# Mutating a nanobody against the primase subunit PriL

The target is PriL, the DNA primase large subunit of Thermoplasma acidophilum.

Target sequence: MILPDRKQILDRELIRRIADTTISGSGHSDGLSEYASIRKAAFAFVESAVLGDQAYSPIENAELAFIVWILAALDENIITARTIIKARDTVEKQLRLVEHYEDLEEFGSRLGIEISVFGEQIGKDHLYRIGVADFATYASRVTGSKYRLSNQIVREGYVYVDEDVMAKVLREAFVSFMFDTLDQIRKEDAIETIKSVLDDLEKIRESYRKAHNVRMIAGKGDASMFPPCMKEIIKNLESGVNVSHMGRLALASFLHKAGYSEDEIVPYFRNAPDFDENITRYQIKHISGEISGTEYTPPKCETMRSNHLCYMDDDPLCHREWMKHPLTYYEVKRRNRKIR

Starting nanobody, numbered sequentially rather than by an antibody scheme: QLQLQESGPGLVKPSETLSLTCTVSGGSISSGGYYWGWIRQPPGKGLEWIGHIYHTGQTRYNPSLENRVTISVDTSKNQFSLKLSSVTAADTAVYYCARETYMGFFSSRGQGTLVTVSS

Folding the sequences together gives this model.
């Protein structure tokens, strides 16, 4: 299980030793091969996040430490975000598998969150206790009415939650921990510290470019060909129902990749409760790479599900084993619209 | 509910320093996972990103402004601030403070404050 350790992550001399370790050679593979294995696994994790690989990829503390330095040296917002989201999802799965509650409390303590098991144990369900301020901070980042404070048992400054709510709160706190720790590493220091592996950094950038410089879908289709996830987001926005920031990013990046212009995308957000045309146009320019230099793509289906944005229901195309991406759905529908 | 409120002088003389403070309520700057930014909109023009700060003090600035911009944070007061030096009439704009997500989007913003640079 990952037990976050900011001091280990920020240990520049340890990171330098991991980076500088030669690949295990014949006759000299002792402790040095351990560092080479950590480095290899860290690069594999970042690359899998960039490629949107859905496979569960467990990592340990030393690998997480090296991942943070890779992200600092790359200094690419979208690579950082995708990698930290994959790490978040890995941690959430790990938290659901914990057998010893002391490990949960230690995990929380390392994130600066007071969490404990409280109340009587009845079968497999336990009451977890989180301070109200910590709950309010991190649960606000999780989509769904289940995670609202008004739907929780609150007593004497504590919120009492089930395993699912506990895991979601801790995963969001882990995201904050990752960004806090990454922020303490200057790009120039990261590049210097891991300079012996700069070629491997460039391989990650190339993998991103190949996976995400896919040409816009030729010619615009129509909204009837949109995947159910995007149709539901559109329906909620049109009805004035609040849509999370991830949902708005997913829709805007989907429409951009589907060939919609800024002027064509903005109207989709017009009925949102907090609509501001100038802010919306700025955010679309950011997604398109006009401001950031890096185009965004909508999340793959697994990431949509983990953010509670998947509405596949009975859709036969969404249920195909190979259907992994909202853009793939749209392209299949466009190609098949005239097949009889 | 998170709220951001800009405060500061609405009139600044050319060559002087524009100074604004954003006060955050309903949430904590120190909780991490968000950036705290300044944006502006000159009359008749689109929004321009000025820069942001993380609660630890680390900053990033728009390259076109970076020689004149300082953003700072005071987590004990739950505030962050903007200083823009050597202002001209071109710096007349509505200035907004905002919370940026780790994906680069603004999740919340203030109502904005007009700052006029005039003799």
């Amino acid at each position: 299980m990952i037990l976050p350790d900011r001091k280990q992550i920020l240990d520049r001399e340890l990171i330098r030793r991991i980076a500088d370790t030669t690949i295990s050679g014949s006759g000299h593979s002792d402790g040095l091969s351990e560092y080479a294995s950590i480095r290899k696994a860290a690069f594999a994790f970042v690359e899998s996040a960039v490629l949107g690989d859905q496979a569960y990829s467990p990592i340990e503390n030393a690998e997480l430490a090296f991942i943070v330095w890779i992200l600092a040296a790359l200094d690419e917002n979208i690579i950082t975000a995708r990698t930290i989201i994959k790490a978040r999802d890995t941690v959430e799965k790990q938290l659901r598998l914990v057998e010893h509650y002391e490990d949960l409390e230690e995990f929380g303590s390392r994130l600066g969150i007071e969490i404990s098991v409280f109340g009587e144990q009845i079968g497999k369900d336990h009451l977890y206790r989180i301070g109200v301020a910590d709950f309010a901070t991190y649960a606000s980042r999780v989509t769904g009415s289940k995670y609202r404070l008004s739907n929780q048992i609150v007593r004497e400054g504590y919120v009492y939650v089930d395993e699912d709510v506990m895991a979601k709160v801790l995963r969001e706190a882990f995201v904050s921990f990752m960004f806090d720790t990454l922020d303490q590493i200057r790009k120039e220091d990261a590049i210097e510290t891991i300079k012996s592996v700069l070629d491997d950094l460039e391989k990650i950038r190339e993998s991103y470019r190949k996976a995400h410089n896919v040409r816009m879908i030729a010619g615009k289709g129509d909204a009837s060909m949109f995947p159910p996830c995007m149709k539901e987001i559109i329906k909620n926005l049109e009805s004035g129902v609040n849509v999370s920031h991830m949902g708005r990013l997913a829709l805007a990046s989907f429409l951009h990749k589907a060939g919609y212009s800024e002027d064509e995308i903005v109207p989709y957000f017009r009925n949102a409760p907090d609509f501001d045309e100038n802010i919306t146009r700025y955010q679309i320019k950011h997604i398109s790479g006009e401001i950031s230099g890096t185009e965004y793509t909508p999340p793959k289906c697994e990431t949509m599900r983990s953010n509670h944005l998947c509405y596949m229901d009975d859709d036969p195309l969404c249920h195909r084993e190979w259907m992994k991406h909202p853009l793939t759905y749209y392209e299949v529908k466009r190609r098949n619209r005239k097949i009889r | 509910q998170l709220q951001l409120q800009e405060s500061g002088p609405g009139l600044v003389k050319p060559s002087e320093t524009l100074s604004l403070t954003c006060t955050v309520s309903g949430g904590s700057i120190s909780s991490g996972g968000y950036y705290w930014g300044w944006i502006r909109q000159p009359p008749g023009k689109g929004l321009e990103w000025i820069g942001h700060i993380y609660h630890t003090g680390q900053t990033r600035y728009n390259p076109s402004l970076e020689n004149r911009v300082t953003i700072s944070v005071d987590t004990s007061k739950n505030q962050f601030s903007l200083k823009l030096s050597s202002v001209t009439a071109a710096d007349t704009a509505v200035y907004y403070c905002a919370r940026e997500t780790y994906m680069g989007f603004f999740s919340s913003r203030g109502q904005g404050t007009l700052v006029t640079v005039s003799s």

All structures here are computed rather than measured, as is every verdict on whether a mutation strengthens, weakens or preserves binding.

## Step 1: Y35M

The first mutation replaces Tyr35, in the binder's CDR1, with a flexible methionine. The starting design cannot be placed reliably on PriL, so the tyrosine's contacts are unknown. Carrying Y35M, the binder is predicted to bind the target less readily. Its placement remains uncertain, leaving no contacts to explain the decline. The starting design stays as the parent sequence, the best so far and the one mutated next.

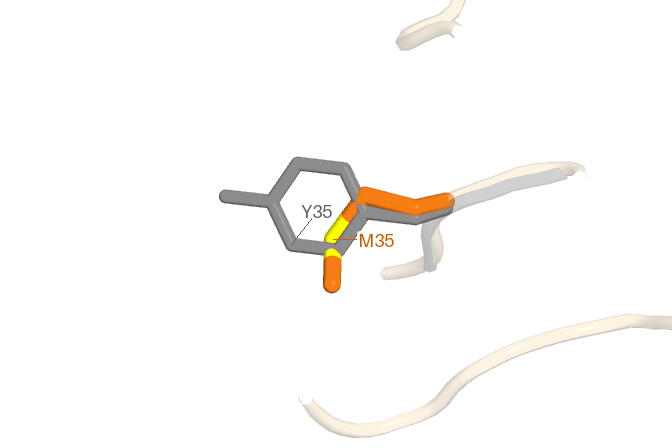
Y35M, with the old binder laid onto the new pose, the old side chain gray and the new one orange; target residues, blue in close-ups, are too distant to appear here. The close-ups each come from a single predicted structure, whose polar contacts are dashed; only those that persist from model to model count as bonds in the text.

## Step 2: S107T

Threonine adds a methyl group to Ser107, a residue of the binder's CDR3 whose partners are likewise unknown. In the model, the S107T variant looks like a worse binder than the parent sequence. No dependable pose emerges to show why, and the mutation is dropped.

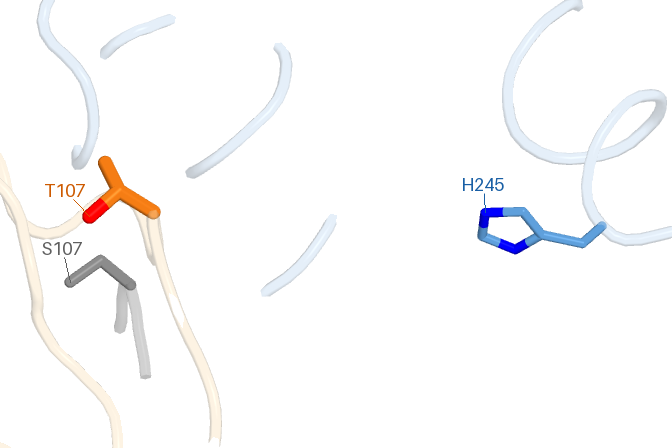
The binder's S107T mutation beside target His245.

## Step 3: Y34E

Tyr34 of CDR1, also without established contacts, becomes a negatively charged glutamate. The predicted affinity of the Y34E variant, set against the parent sequence, comes out about even. Glu34 only grazes target Arg141, perhaps too lightly to profit from their opposite charges. The parent sequence keeps its tyrosine.

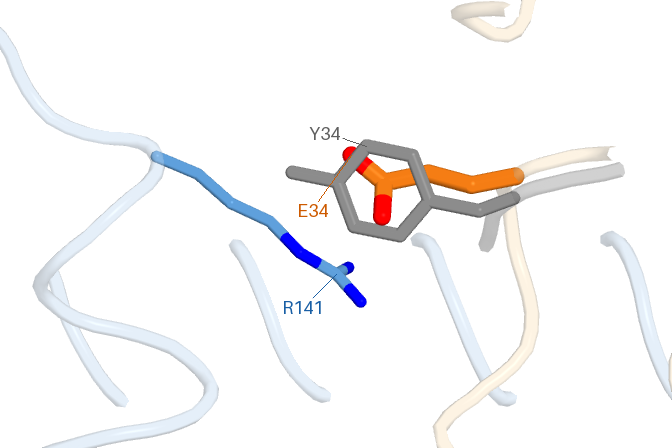
The binder's Y34E mutation beside target Arg141.

## Step 4: S107D

Ser107 of CDR3, still without a defined partner, now becomes aspartate. The S107D variant's predicted grip on the target is tighter than before. Asp107 rests against His245 in a target helix. A carboxylate may suit the polar histidine ring better than the neutral hydroxyl of serine or threonine, although the model shows only packing. S107D is carried forward.

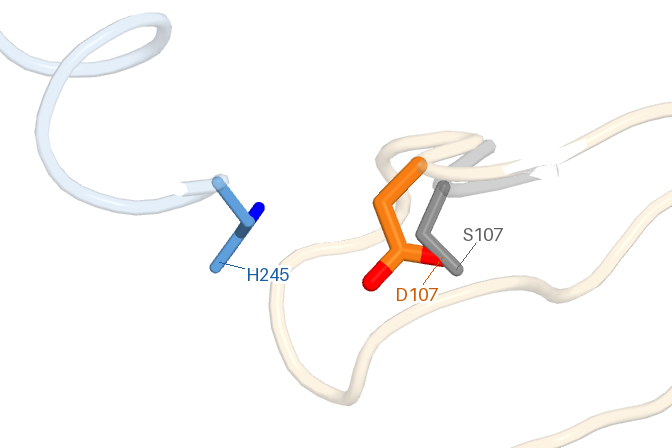
The binder's S107D mutation beside target His245.

## Step 5: Y34W

In the new parent sequence, Tyr34 of CDR1 lies against target Arg141, and this step enlarges it to tryptophan. The computed binding of the Y34W variant is much weaker than that of the parent sequence. The binder no longer has a reliable pose. Since glutamate is tolerated here, albeit in the earlier background, excess bulk is a likelier cause than the loss of tyrosine itself. Tyr34 stays.

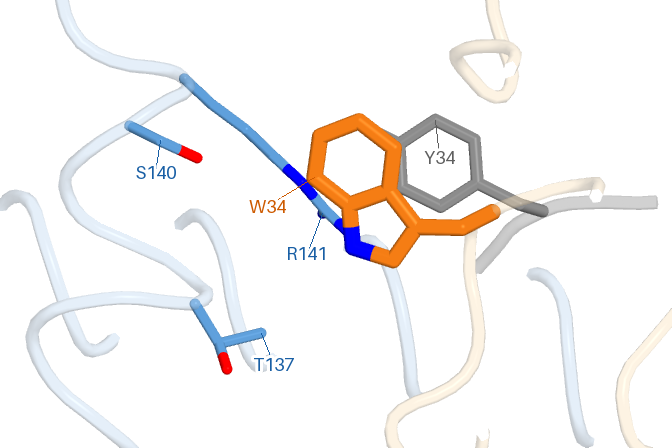
The binder's Y34W mutation with target Thr137, Ser140 and Arg141.

## Step 6: Y54W

Tryptophan next replaces Tyr54 of CDR2. This tyrosine sits against Phe179, Asp180 and Asp183 on a target helix and hydrogen bonds to both the side chain and backbone of Asp180. With Y54W, the modelled association seems to deteriorate sharply. The variant cannot be placed with confidence. Probably the larger indole fails to reproduce tyrosine's combination of close fit and hydrogen bonding, and the mutation is discarded.

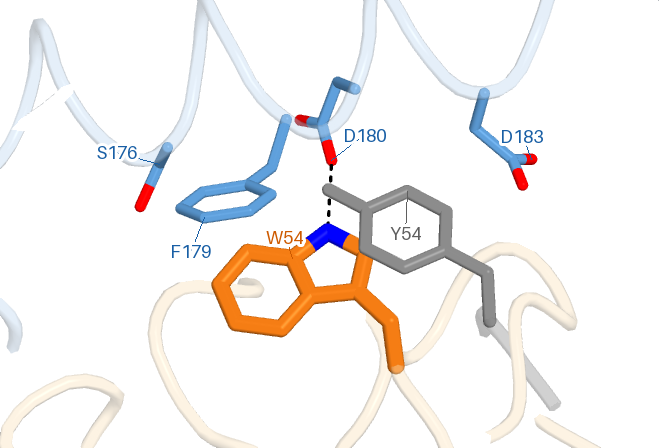
The binder's Y54W mutation with target Ser176, Phe179, Asp180 and Asp183.

## Step 7: G104P

Gly104 of CDR3, which just brushes target His286, becomes proline. The G104P binder is expected to bind the target far less readily. Its pose is unresolved, so the reason must be inferred: proline restricts the backbone and removes its amide hydrogen, which may deny the loop a shape that glycine allows. Gly104 is retained.

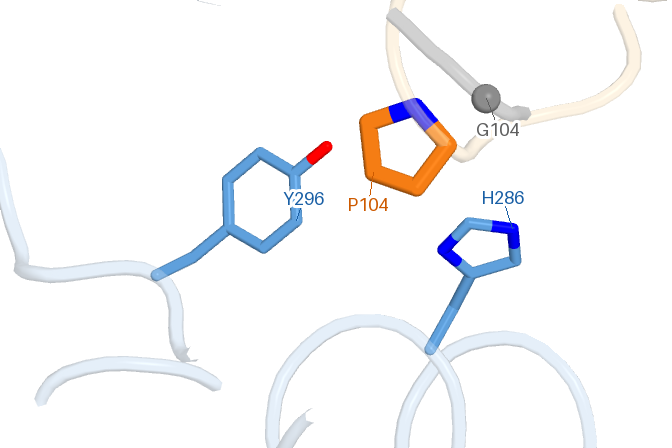
The binder's G104P mutation with target His286 and Tyr296.

## Step 8: Q58N

Gln58 of CDR2 leans on target Asp183, and asparagine offers the same amide on a shorter side chain. In the model, the Q58N variant looks like a far better binder than the parent sequence. Asn58 keeps the packing and adds hydrogen bonds to the side chain and backbone of target Asp183. The shorter reach probably aligns the amide with these partners, with less flexibility to lose on binding. Q58N joins S107D in the parent sequence.

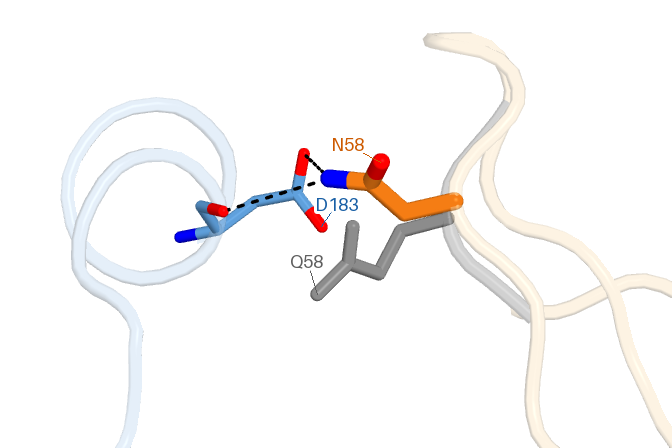
The binder's Q58N mutation beside target Asp183.

## Step 9: G32Y

Tyrosine replaces Gly32 of CDR1, whose backbone hydrogen bonds to target Arg141 and Ser176. The predicted affinity of the G32Y variant comes out far behind that of the parent sequence. No trustworthy pose remains. A backbone that approaches the target so closely plausibly leaves no room for an aromatic ring, and the glycine is kept.

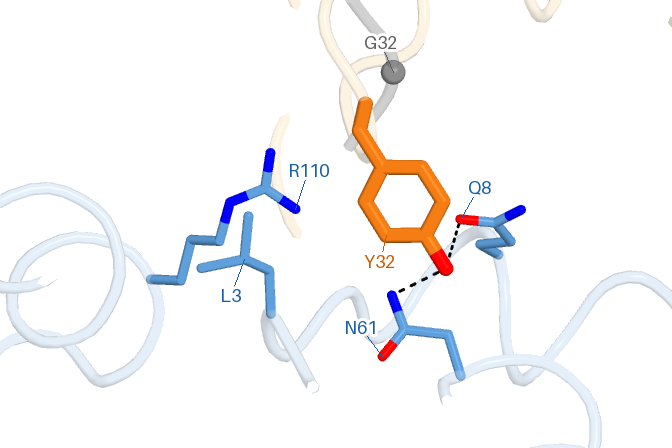
G32Y, with the old binder laid onto the new pose, near target Leu3, Gln8, Asn61 and Arg110.

## Step 10: F105Y

Phe105 of CDR3 nestles against target His245, Gln283 and Ile287. Tyrosine adds a hydroxyl to its ring. The F105Y variant's computed grip on the target is looser than before.

Tyr105 hydrogen bonds to the backbone of target His245 and touches Leu249 and Gln283, but gives up the packing against His245 and Ile287. Elsewhere, binder Ser31, Trp49 and Gly104 gain contacts, while binder Tyr54 loses its bond to the backbone of target Asp180. The gains may not repay these losses and the cost of taking a hydroxyl out of water. The parent sequence is unchanged.

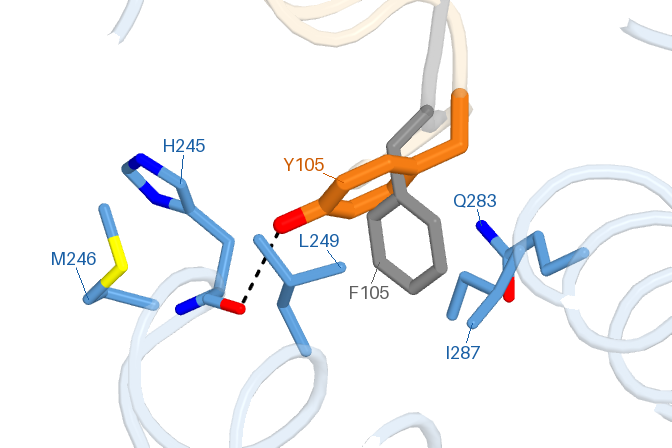
The binder's F105Y mutation with target His245, Met246, Leu249, Gln283 and Ile287.

## Step 11: F105W

The same Phe105, set against target His245, Gln283 and Ile287, now becomes tryptophan. The predicted binding of the F105W variant is stronger than that of the parent sequence.

Trp105 keeps target His245 and Gln283 and trades Ile287 for Arg248, Leu249 and Ala252. The broad indole likely covers this helical surface more fully, extending the ring with mostly nonpolar area where tyrosine adds a polar tip. That apparently outweighs a lost hydrogen bond between the backbone of binder Ser31 and target Ser176. F105W is carried forward.

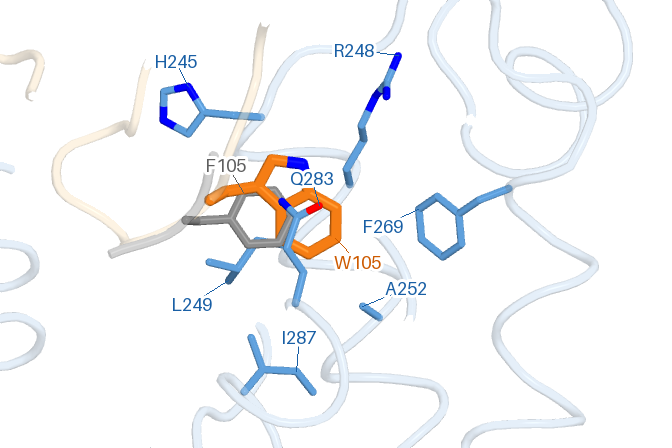
The binder's F105W mutation with target residues including His245, Arg248, Leu249, Ala252 and Gln283.

## Step 12: R60E

Arg60 of CDR2 forms a salt bridge with Asp75 in a target loop, and glutamate reverses its charge. With R60E, the modelled association seems to deteriorate severely. The binder loses its well-defined placement, most likely because attraction to the aspartate turns into repulsion. Arg60 stays.

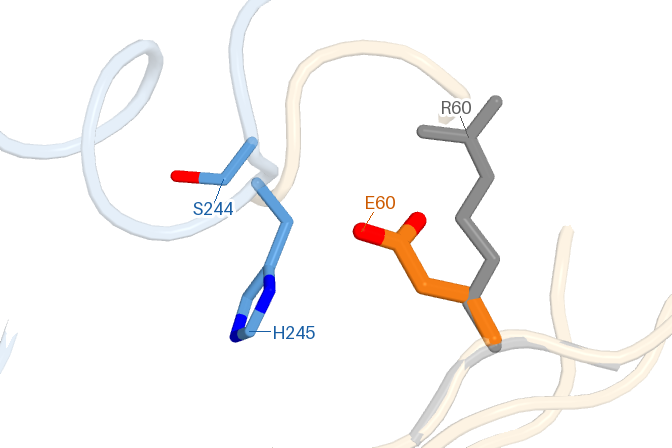
R60E, with the old binder laid onto the new pose, near target Ser244 and His245.

## Step 13: G32S

Serine puts a small polar side chain on Gly32 of CDR1, where the backbone bonds to target Arg141 and Ser176. Carrying G32S, the binder is predicted to bind the target far less readily.

Ser32 keeps the bond to target Arg141 and gains one to Asp180, but now merely touches Ser176. Binder Tyr34 and Ile39 lose their packing, and Tyr54 its bond to the target backbone, although CDR3 gains contacts with target His245 and Met246. Taken with G32Y, this suggests that even a small side chain here disturbs how the binder sits. The mutation is dropped.

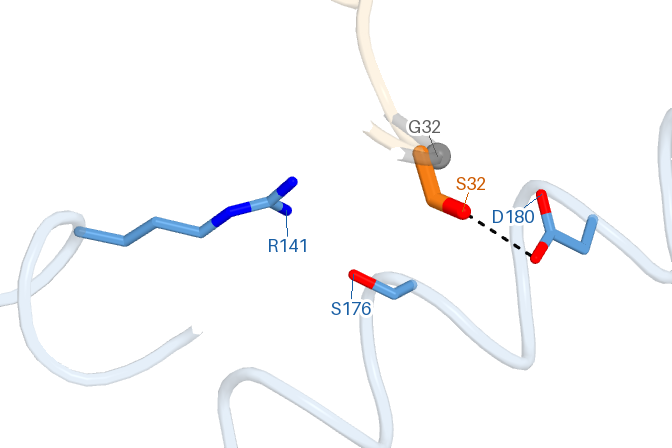
The binder's G32S mutation with target Arg141, Ser176 and Asp180.

## Step 14: W105N

Asparagine replaces Trp105 of CDR3, which spans target His245, Arg248, Leu249, Ala252 and Gln283. In the model, the W105N variant looks like a far worse binder than the parent sequence.

The pose shifts, bringing Asn105 to target Leu317 and Arg320, while the binder's framework residues Ile39 and Gln41 let go of target Ile279 and Asn278, respectively. A small polar amide presumably cannot anchor the loop as an aromatic ring does. Trp105 is retained.

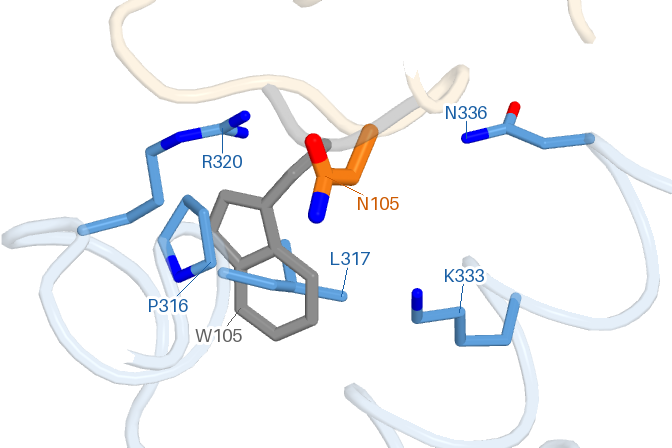
W105N, with the old binder laid onto the new pose, near target Pro316, Leu317, Arg320, Lys333 and Asn336.

## Q58N+F105W+S107D

The best design overall is Q58N+F105W+S107D. It is predicted to bind far better than the starting design, through a confidently modelled interface.

Final sequence: QLQLQESGPGLVKPSETLSLTCTVSGGSISSGGYYWGWIRQPPGKGLEWIGHIYHTGNTRYNPSLENRVTISVDTSKNQFSLKLSSVTAADTAVYYCARETYMGWFDSRGQGTLVTVSS

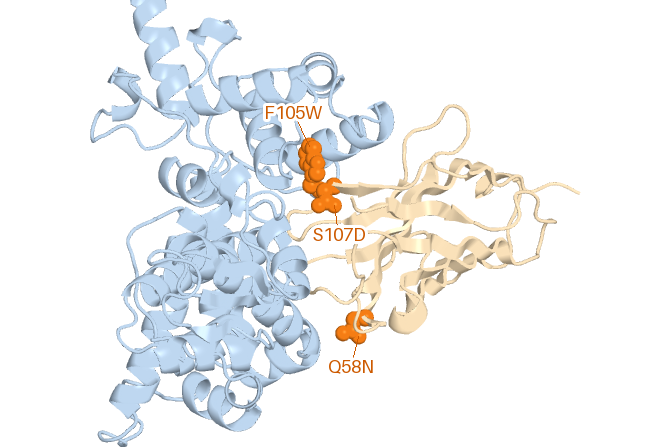
The final complex, with the target pale blue, the binder pale orange and the side chains of Q58N+F105W+S107D as orange spheres.

## What PriL wants from a binder

In CDR3, the predictions favor large, mostly nonpolar side chains against the target's helices, with tryptophan the best residue tried at position 105. Aspartate is preferred at 107, although its contact with target His245 is not evident in the final model. Binder Tyr102, Met103 and Phe106 add packing, and framework residues Ile39, Gln41, Leu47, Trp49 and Arg109 engage the target between Asp274 and Tyr282, but no step tests these positions.

In CDR2, the predictions favor partners for the target's acidic residues: Tyr54 and His55 for Asp180, Thr56 and the short amide of Asn58 for Asp183, and a positive Arg60 for Asp75. In CDR1, they favor glycine at 32, with Tyr34 lying against target Arg141.

The predictions argue against tryptophan at binder positions 34 and 54, a side chain at 32, a negative charge at 60, proline at 104, and tyrosine or asparagine at 105. Methionine at 35 and threonine at 107 are also disfavored, for reasons the models leave open.